Student: What surface of the cell division protein ZapA does this antibody Fv cover?

Tutor: A mostly helical patch and a short loop, with hydrophobic side chains flanked by charged ones.

Student: The target sequence is: MMSNVTLKIGGRQYAVACADGEEEHISELGQLIDDKIASMGPAGAQNESRALLFAALLMADELHEARNNRAKAAATAPPSSGPSLAELAPALEQIAQRIENLATRVENT

The starting design, numbered sequentially along each chain, is: VH: EVQLQESGPGLVQPSQSLSITCTVSGFSSIFDEDHWVRQSPGKGLEWLGVISVDGYTVYNAAFISRLSISKDNSKSQVFFKMNSLQTNDTAIYFCVRSDVIRRYADYWGQGTLVTVSA VL: DVLMTQTPLSLPVSLGDQASISCRSSQTLQDSSGINLLEWYLQKPGQSPKLLIYKASNRFSGVPDRFSGSGSGTDFTLKISRVEAADLGVYYCFQSLHNPYTFGGGTKLEIK

A model of the two together, with the target as the first chain:
Amino acid sequence: MMSNVTLKIGGRQYAVACADGEEEHISELGQLIDDKIASMGPAGAQNESRALLFAALLMADELHEARNNRAKAAATAPPSSGPSLAELAPALEQIAQRIENLATRVENT
Amino acid sequence: EVQLQESGPGLVQPSQSLSITCTVSGFSSIFDEDHWVRQSPGKGLEWLGVISVDGYTVYNAAFISRLSISKDNSKSQVFFKMNSLQTNDTAIYFCVRSDVIRRYADYWGQGTLVTVSA
Amino acid sequence: DVLMTQTPLSLPVSLGDQASISCRSSQTLQDSSGINLLEWYLQKPGQSPKLLIYKASNRFSGVPDRFSGSGSGTDFTLKISRVEAADLGVYYCFQSLHNPYTFGGGTKLEIK
Repeated sequence: MMSNVTLKIGGRQYAVACADGEEEHISELGQLIDDKIASMGPAGAQNESRALLFAALLMADELHEARNNRAKAAATAPPSSGPSLAELAPALEQIAQRIENLATRVENT
Repeated sequence: EVQLQESGPGLVQPSQSLSITCTVSGFSSIFDEDHWVRQSPGKGLEWLGVISVDGYTVYNAAFISRLSISKDNSKSQVFFKMNSLQTNDTAIYFCVRSDVIRRYADYWGQGTLVTVSA
Repeated sequence: DVLMTQTPLSLPVSLGDQASISCRSSQTLQDSSGINLLEWYLQKPGQSPKLLIYKASNRFSGVPDRFSGSGSGTDFTLKISRVEAADLGVYYCFQSLHNPYTFGGGTKLEIK
């Protein structure tokens, strides 16, 4: 069964379909993105696609730093059995590819 | 290497306007933001405002009624204009470049002294 | 406006001493991702400020490892493990989370 959640990001609304029971999680993710855009101030309040691109790059930079820190920790620490970013990597890699495609179009305009 | 240099009038009389130009040389990206900061004996360092590559601005509310920041990307210049100067606006004015993604300000101009005196 | 309180205002040291400078903010400087948007600058006489530390604890490129930043939320510390003559000047903390962005009042590191 599917539900719709309305996300408020950067002063715009986005309807997103999700599985029943995922509404709160999807809303939390939307709030994180909106918080990132707000933290960039009016400098991040460019047109919609640039504001979203900058928010995505900011979060991607944070993810990159987290991966580097985990790689360094793994080289000196015992193995961990907890959840990892590697389990989320396929979706994050698709997002990163979309960001690269948008960045290429922005540079070519 | 990125370098910033401020060019301003030096001396301004009370009630007049101040205009300063910041010339940026070296590498630039769409992630750059340019800030204006001043330093005075009475108030120390004060952040005045910021402009994005696309010309969006945010101002310190204490200055918003008399401050305008603009830029010309084709000339790599950022412009600062402040109206209705008073003697307590005497300060060294800096332009500062930050990267909105990396979230730090890594380049400061050398500053230009502006004295407001009758 | 977020008030940034630095202590001490003046910190006399001998060369080779450890120095510790405190910065306290009136509001949290942690964003929604847990990132502390606090920077440390050194301004030497006659110069513009130079970035030392960003995001509370990250050393900027070229900054010696005797400089370290720590803290979170509202309470932050800059430590210099062995003070050299090149370290003398005024240190400022700076927050870039809340508009207007604000600086601390400065801490002058000077020879006894």

Tutor: All the structures and binding outcomes here are computed, not measured.

Student: The first mutant has VH Y56H and V100I. Tyr56 rests on the target's Pro42, Ala45 and Gln46, and Val100 on its Met40 and Phe54. What is expected relative to the start?

Tutor: Likely comparable binding, so neither change stays. His56 trades Gln46 for a hydrogen bond to the Ala45 backbone, and Ile100 adds Ala43. VL Asn58 gains a hydrogen bond to the target's Glu65, while VH Asp54 loses its salt bridge to Arg50. Gains and losses may cancel.

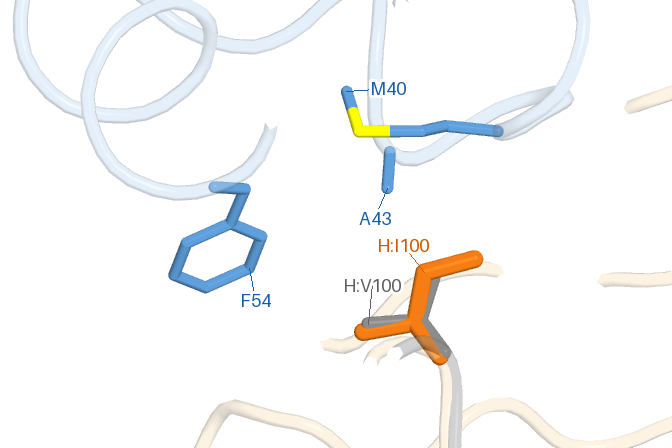
VH V100I beside Met40, Ala43 and Phe54, with the old side chain gray, the new one orange and target residues blue. Here and below, any dashes link polar atoms that lie close in one sampled model; the description keeps to bonds found in a majority of the models.

Student: Take VH V58Y with I101M. Val58 touches the target's Pro42; Ile101 lies against Phe54, Leu57, Leu58 and Asp61. Tighter or looser?

Tutor: Neither, by prediction, so both are dropped. Tyr58 adds Gly41, but Met101 keeps only the two leucines, and VH Val100 loses Met40. Extra loop contact may offset thinner hydrophobic packing.

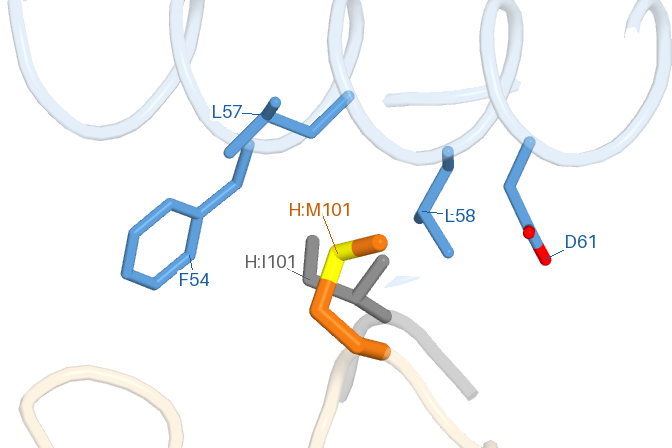
VH I101M with target Phe54, Leu57, Leu58 and Asp61.

Student: VH Arg102 grazes the target's Asp61, and VL Ser32 sits against Asp35. Does VH R102W with VL S32T gain or lose affinity?

Tutor: It is predicted to lose affinity and is discarded. No reliable pose emerges. Replacing a positive charge with a bulky ring near an aspartate may hurt, but either change could be responsible.

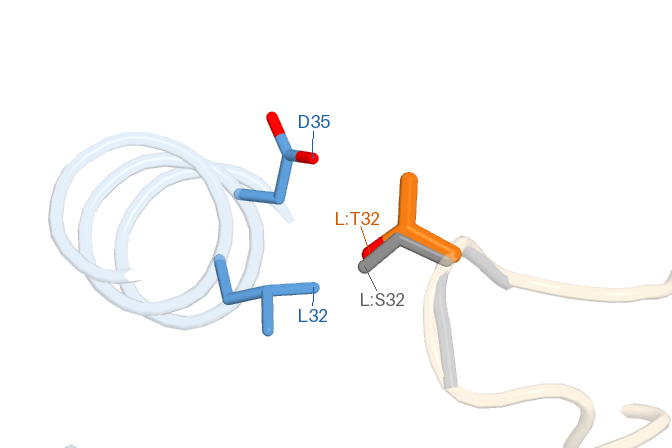
VL S32T, overlaid on the earlier pose, with target Leu32 and Asp35.

Student: Estimate the effect of VH F31Y with VL S32N. Phe31 meets the target's Phe54 and Leu57, and Ser32 meets Asp35.

Tutor: They likely maintain binding, and the starting design stays. Tyr31 keeps both partners, presumably because the ring is preserved. Asn32 hydrogen-bonds to Asp35, with no evident net benefit.

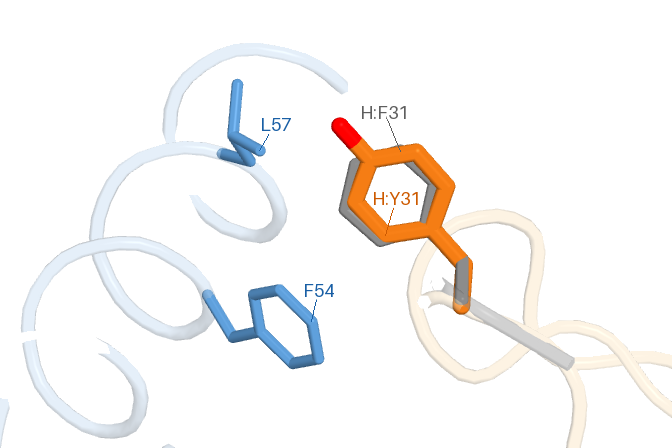
VH F31Y with target Phe54 and Leu57.

Student: VL Asp31 forms a salt bridge with the target's Lys36 but lies near its negative Glu62. Does D31Q enhance affinity?

Tutor: No, predicted affinity is diminished, so Asp31 stays. The mutant's placement is uncertain. I infer that attraction to Lys36 is worth more than relief from Glu62.

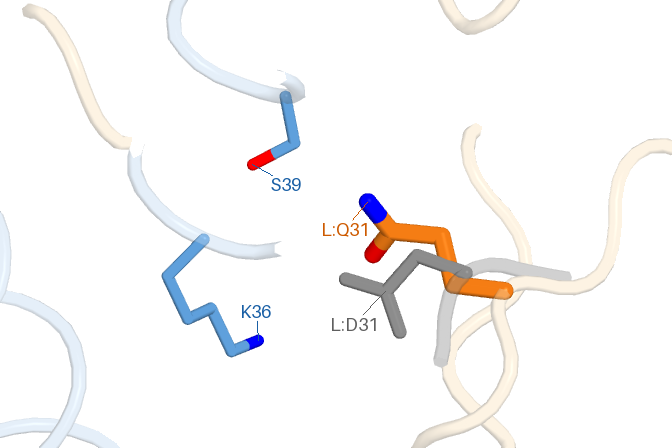
VL D31Q, overlaid on the earlier pose, with target Lys36 and Ser39.

Student: What is expected from VH V100L alone, where valine contacts the target's Met40 and Phe54?

Tutor: Likely impaired binding, so Val100 remains. There is no dependable pose to inspect. Valine and the tolerated isoleucine both branch at the beta carbon, whereas leucine branches farther out, so shape may matter here.

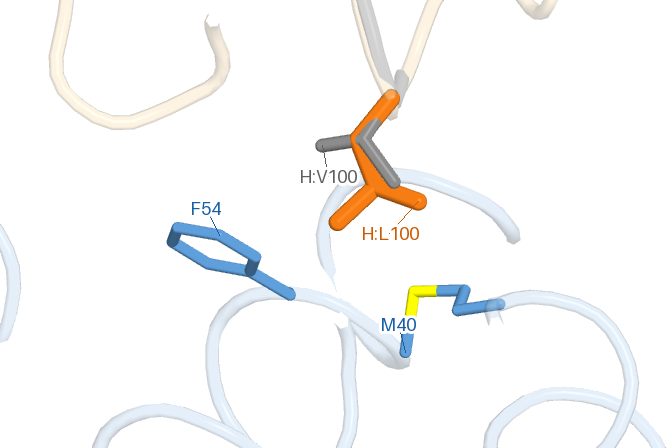
VH V100L, overlaid on the earlier pose, with target Met40 and Phe54.

Student: Now VH Y56D with S98T. Tyr56 covers the target's Pro42, Ala45 and Gln46; Ser98 makes no lasting contact. Tighter or looser?

Tutor: Neither; modelled affinity is about the same, and neither is kept. Asp56 retains only Pro42, and Thr98 makes no lasting contact either. The tyrosine's wider reach seems dispensable.

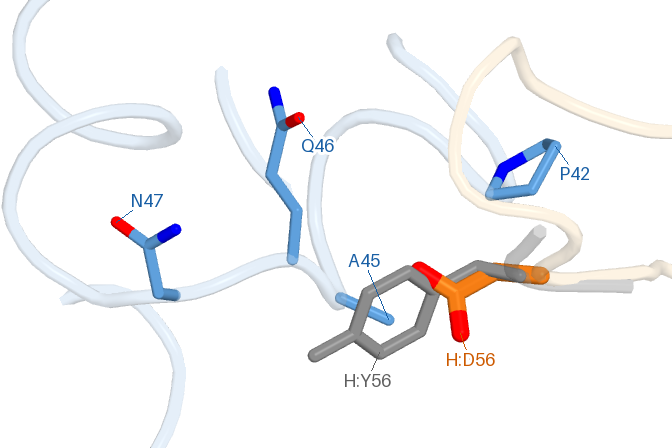
VH Y56D with target Pro42, Ala45, Gln46 and Asn47.

Student: VH Glu33 only brushes the target's Met40 and Ala43. Does E33K gain or lose affinity?

Tutor: It loses a great deal in the prediction and is rejected. No convincing pose forms, and such slight contacts don't explain the drop. A long, positive side chain may be hard to accommodate there.

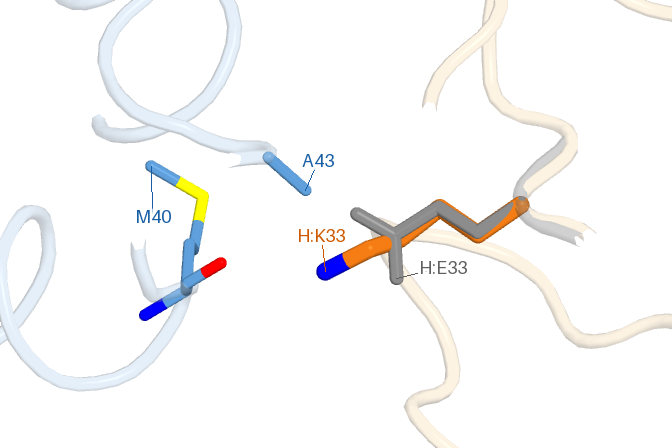
VH E33K, overlaid on the earlier pose, with target Met40 and Ala43.

Student: How would you estimate VH I30V with S52R? Ile30 leans on the target's Phe54, and Ser52 just reaches Ala43.

Tutor: They likely impair binding severely, so both go. The complex cannot be modelled with confidence. Arginine could crowd the target's loop, or valine could lose packing; this pair can't separate the two.

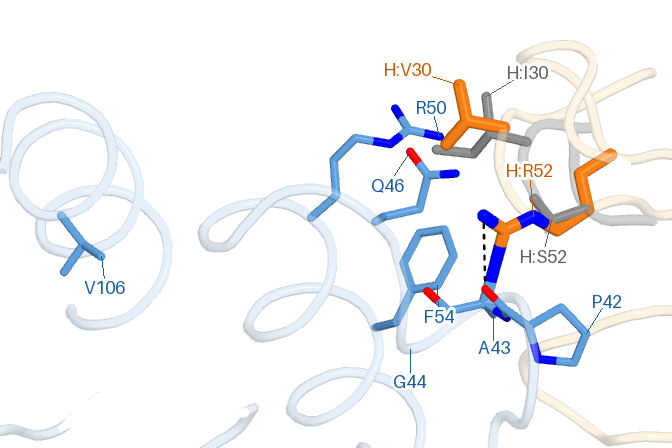
VH I30V and S52R with target residues including Pro42, Ala43, Arg50 and Phe54.

Student: VH Y56W with V58I enlarges two residues touching the target's Pro42, with Tyr56 also on Ala45 and Gln46. Is affinity enhanced?

Tutor: No, it is predicted to be comparable, and neither is adopted. Trp56 keeps the same partners and Ile58 adds Gly41. More bulk alone apparently buys little.

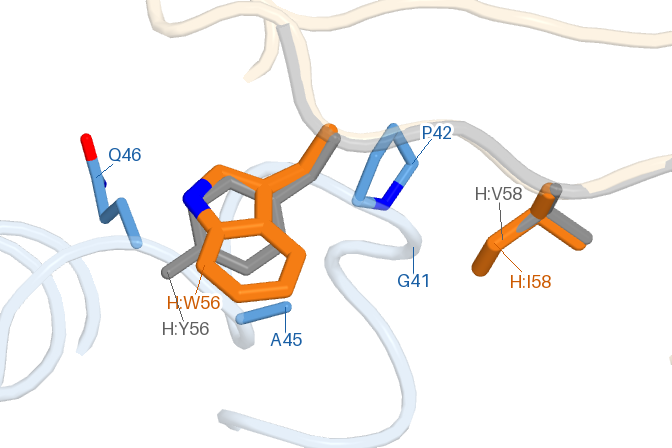
VH Y56W and V58I, with the old binder overlaid on the new pose, beside target Gly41, Pro42, Ala45 and Gln46.

Student: What is expected from VH V58L alone, where valine touches the target's Pro42?

Tutor: Likely improved binding, making this the best design so far. VH Leu58 still contacts Pro42, and VL Asn58 gains a hydrogen bond to the target's Glu65. That bond also appears with Y56H and V100I without a net gain, so the contacts don't settle the reason. Leucine may simply fit the proline better.

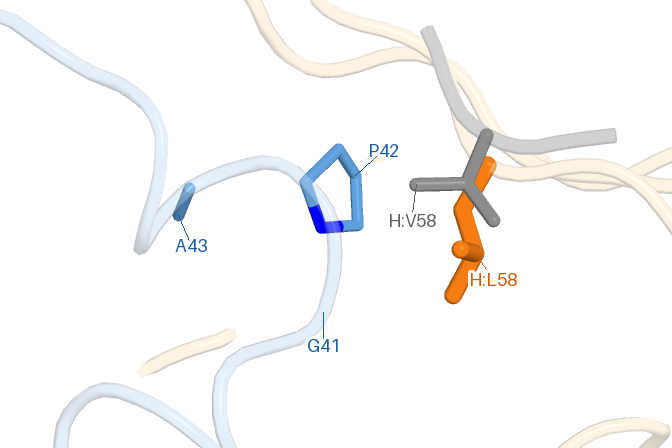
VH V58L with target Gly41, Pro42 and Ala43.

Student: On that design, VH I30E replaces the isoleucine against the target's Phe54. Tighter or looser?

Tutor: Tighter, by prediction, so it joins V58L. Glu30 gives up Phe54 and forms a salt bridge with the target's Arg50. At this edge of the hydrophobic patch, pairing charges seems worth more than the lost packing.

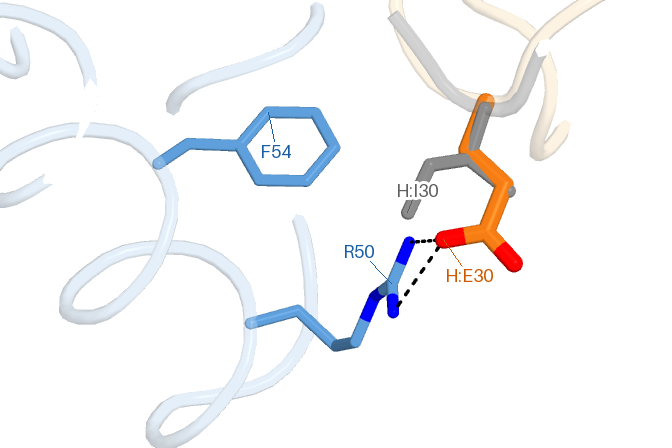
VH I30E with target Arg50 and Phe54.

Student: In the best design so far, VH Glu33 touches the target's Pro42 and hydrogen-bonds to the Ala43 backbone; VH Tyr104 has no stable contact. Does E33L with Y104R gain or lose affinity?

Tutor: Neither; computed affinity is about unchanged, and both are left out. Leu33 keeps Pro42 without the hydrogen bond, and Arg104 finds no stable partner. The acid looks optional, suggesting that the trouble with E33K comes from lysine itself.

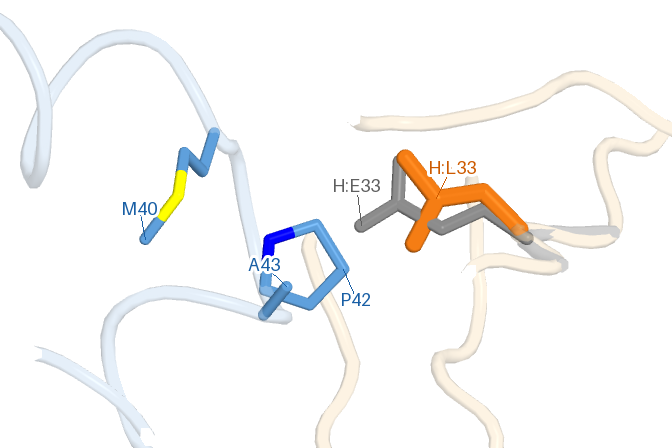
VH E33L, with the old binder overlaid on the new pose, beside target Met40, Pro42 and Ala43.

Student: Estimate VH D99H with VL L29V. Neither original residue touches the target consistently.

Tutor: They likely improve binding, and both are carried forward. The new residues make no consistent contact either, so contacts don't explain it. They might adjust the binder's loops, but neither can be credited alone.

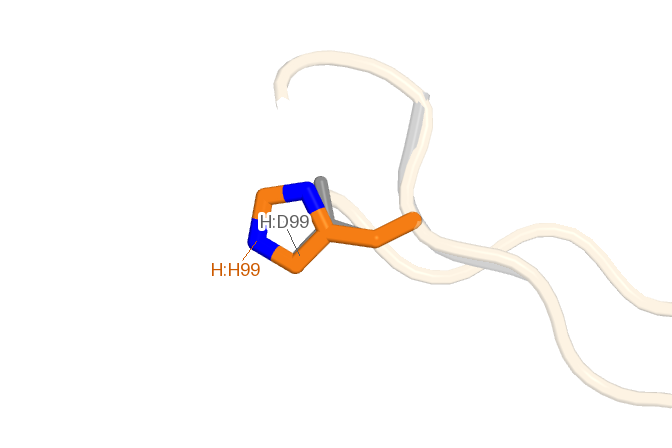
VH D99H, with no target residue close enough to be drawn.

Student: VH Ile101 contacts the target's Phe54, Leu57, Leu58 and Asp61, and VL Ser33 hydrogen-bonds to Lys36. Does I101V with S33R enhance affinity over the best design so far?

Tutor: No, predicted affinity is greatly diminished, so neither stays. No trustworthy pose results. Valine could underfill the hydrophobic patch and arginine could repel Lys36; either or both may matter.

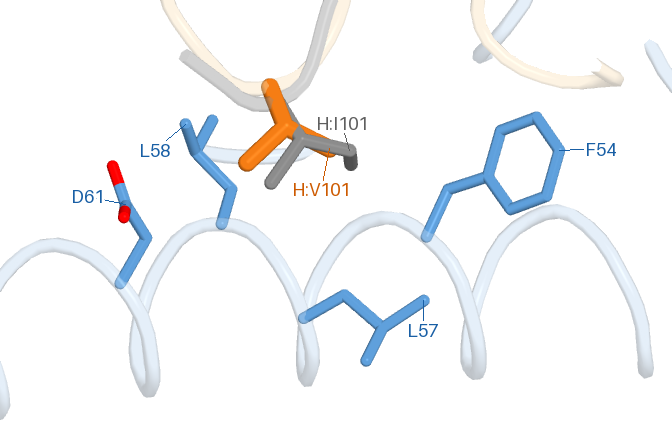
VH I101V with target Phe54, Leu57, Leu58 and Asp61.

Student: Which design is best overall?

Tutor: The one carrying VH I30E, V58L and D99H with VL L29V. It is predicted to bind far better than the start, with moderate confidence in its interface. Its sequence is: VH: EVQLQESGPGLVQPSQSLSITCTVSGFSSEFDEDHWVRQSPGKGLEWLGVISVDGYTLYNAAFISRLSISKDNSKSQVFFKMNSLQTNDTAIYFCVRSHVIRRYADYWGQGTLVTVSA VL: DVLMTQTPLSLPVSLGDQASISCRSSQTVQDSSGINLLEWYLQKPGQSPKLLIYKASNRFSGVPDRFSGSGSGTDFTLKISRVEAADLGVYYCFQSLHNPYTFGGGTKLEIK

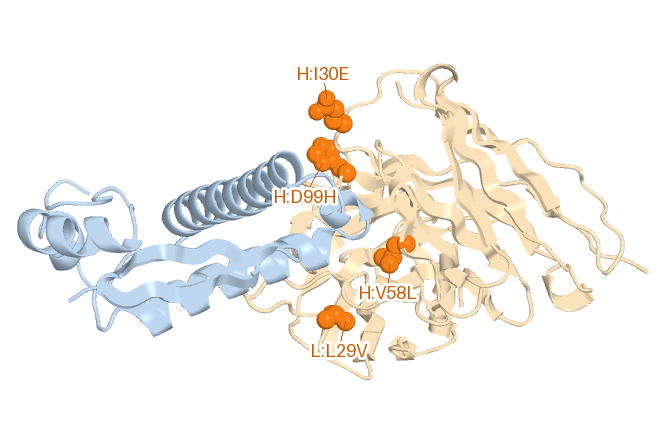
The final complex, with the target pale blue, the binder pale orange and side chains differing from the start as orange spheres.

Student: So what does this target want from a binder?

Tutor: The predictions favor a hydrophobic center, with VH Phe31, Val100 and Ile101 covering the target's Met40, Phe54, Leu57 and Leu58. VH 31 appears to accept either phenylalanine or tyrosine, and VH 100 a beta-branched side chain. Against the target's Pro42 they favor leucine at VH 58, while VH 56 tolerates varied residues.

Around that center they favor complementary charges: VH Glu30 for Arg50, and VL Asp31 for Lys36. In the final model, VH Arg102 and VL Lys55 also pair with the target's Asp61, and Lys55 with Glu65. VL Ser32, VL Ser33 and VH Arg103 hydrogen-bond to Asp35, Lys36 and Ser39, respectively. VH His99 and VL Val29 are favored as a pair.

The predictions argue against lysine at VH 33, leucine at VH 100 and neutral glutamine at VL 31. They also disfavor VH R102W with VL S32T, VH I30V with S52R, and VH I101V with VL S33R, though only as pairs.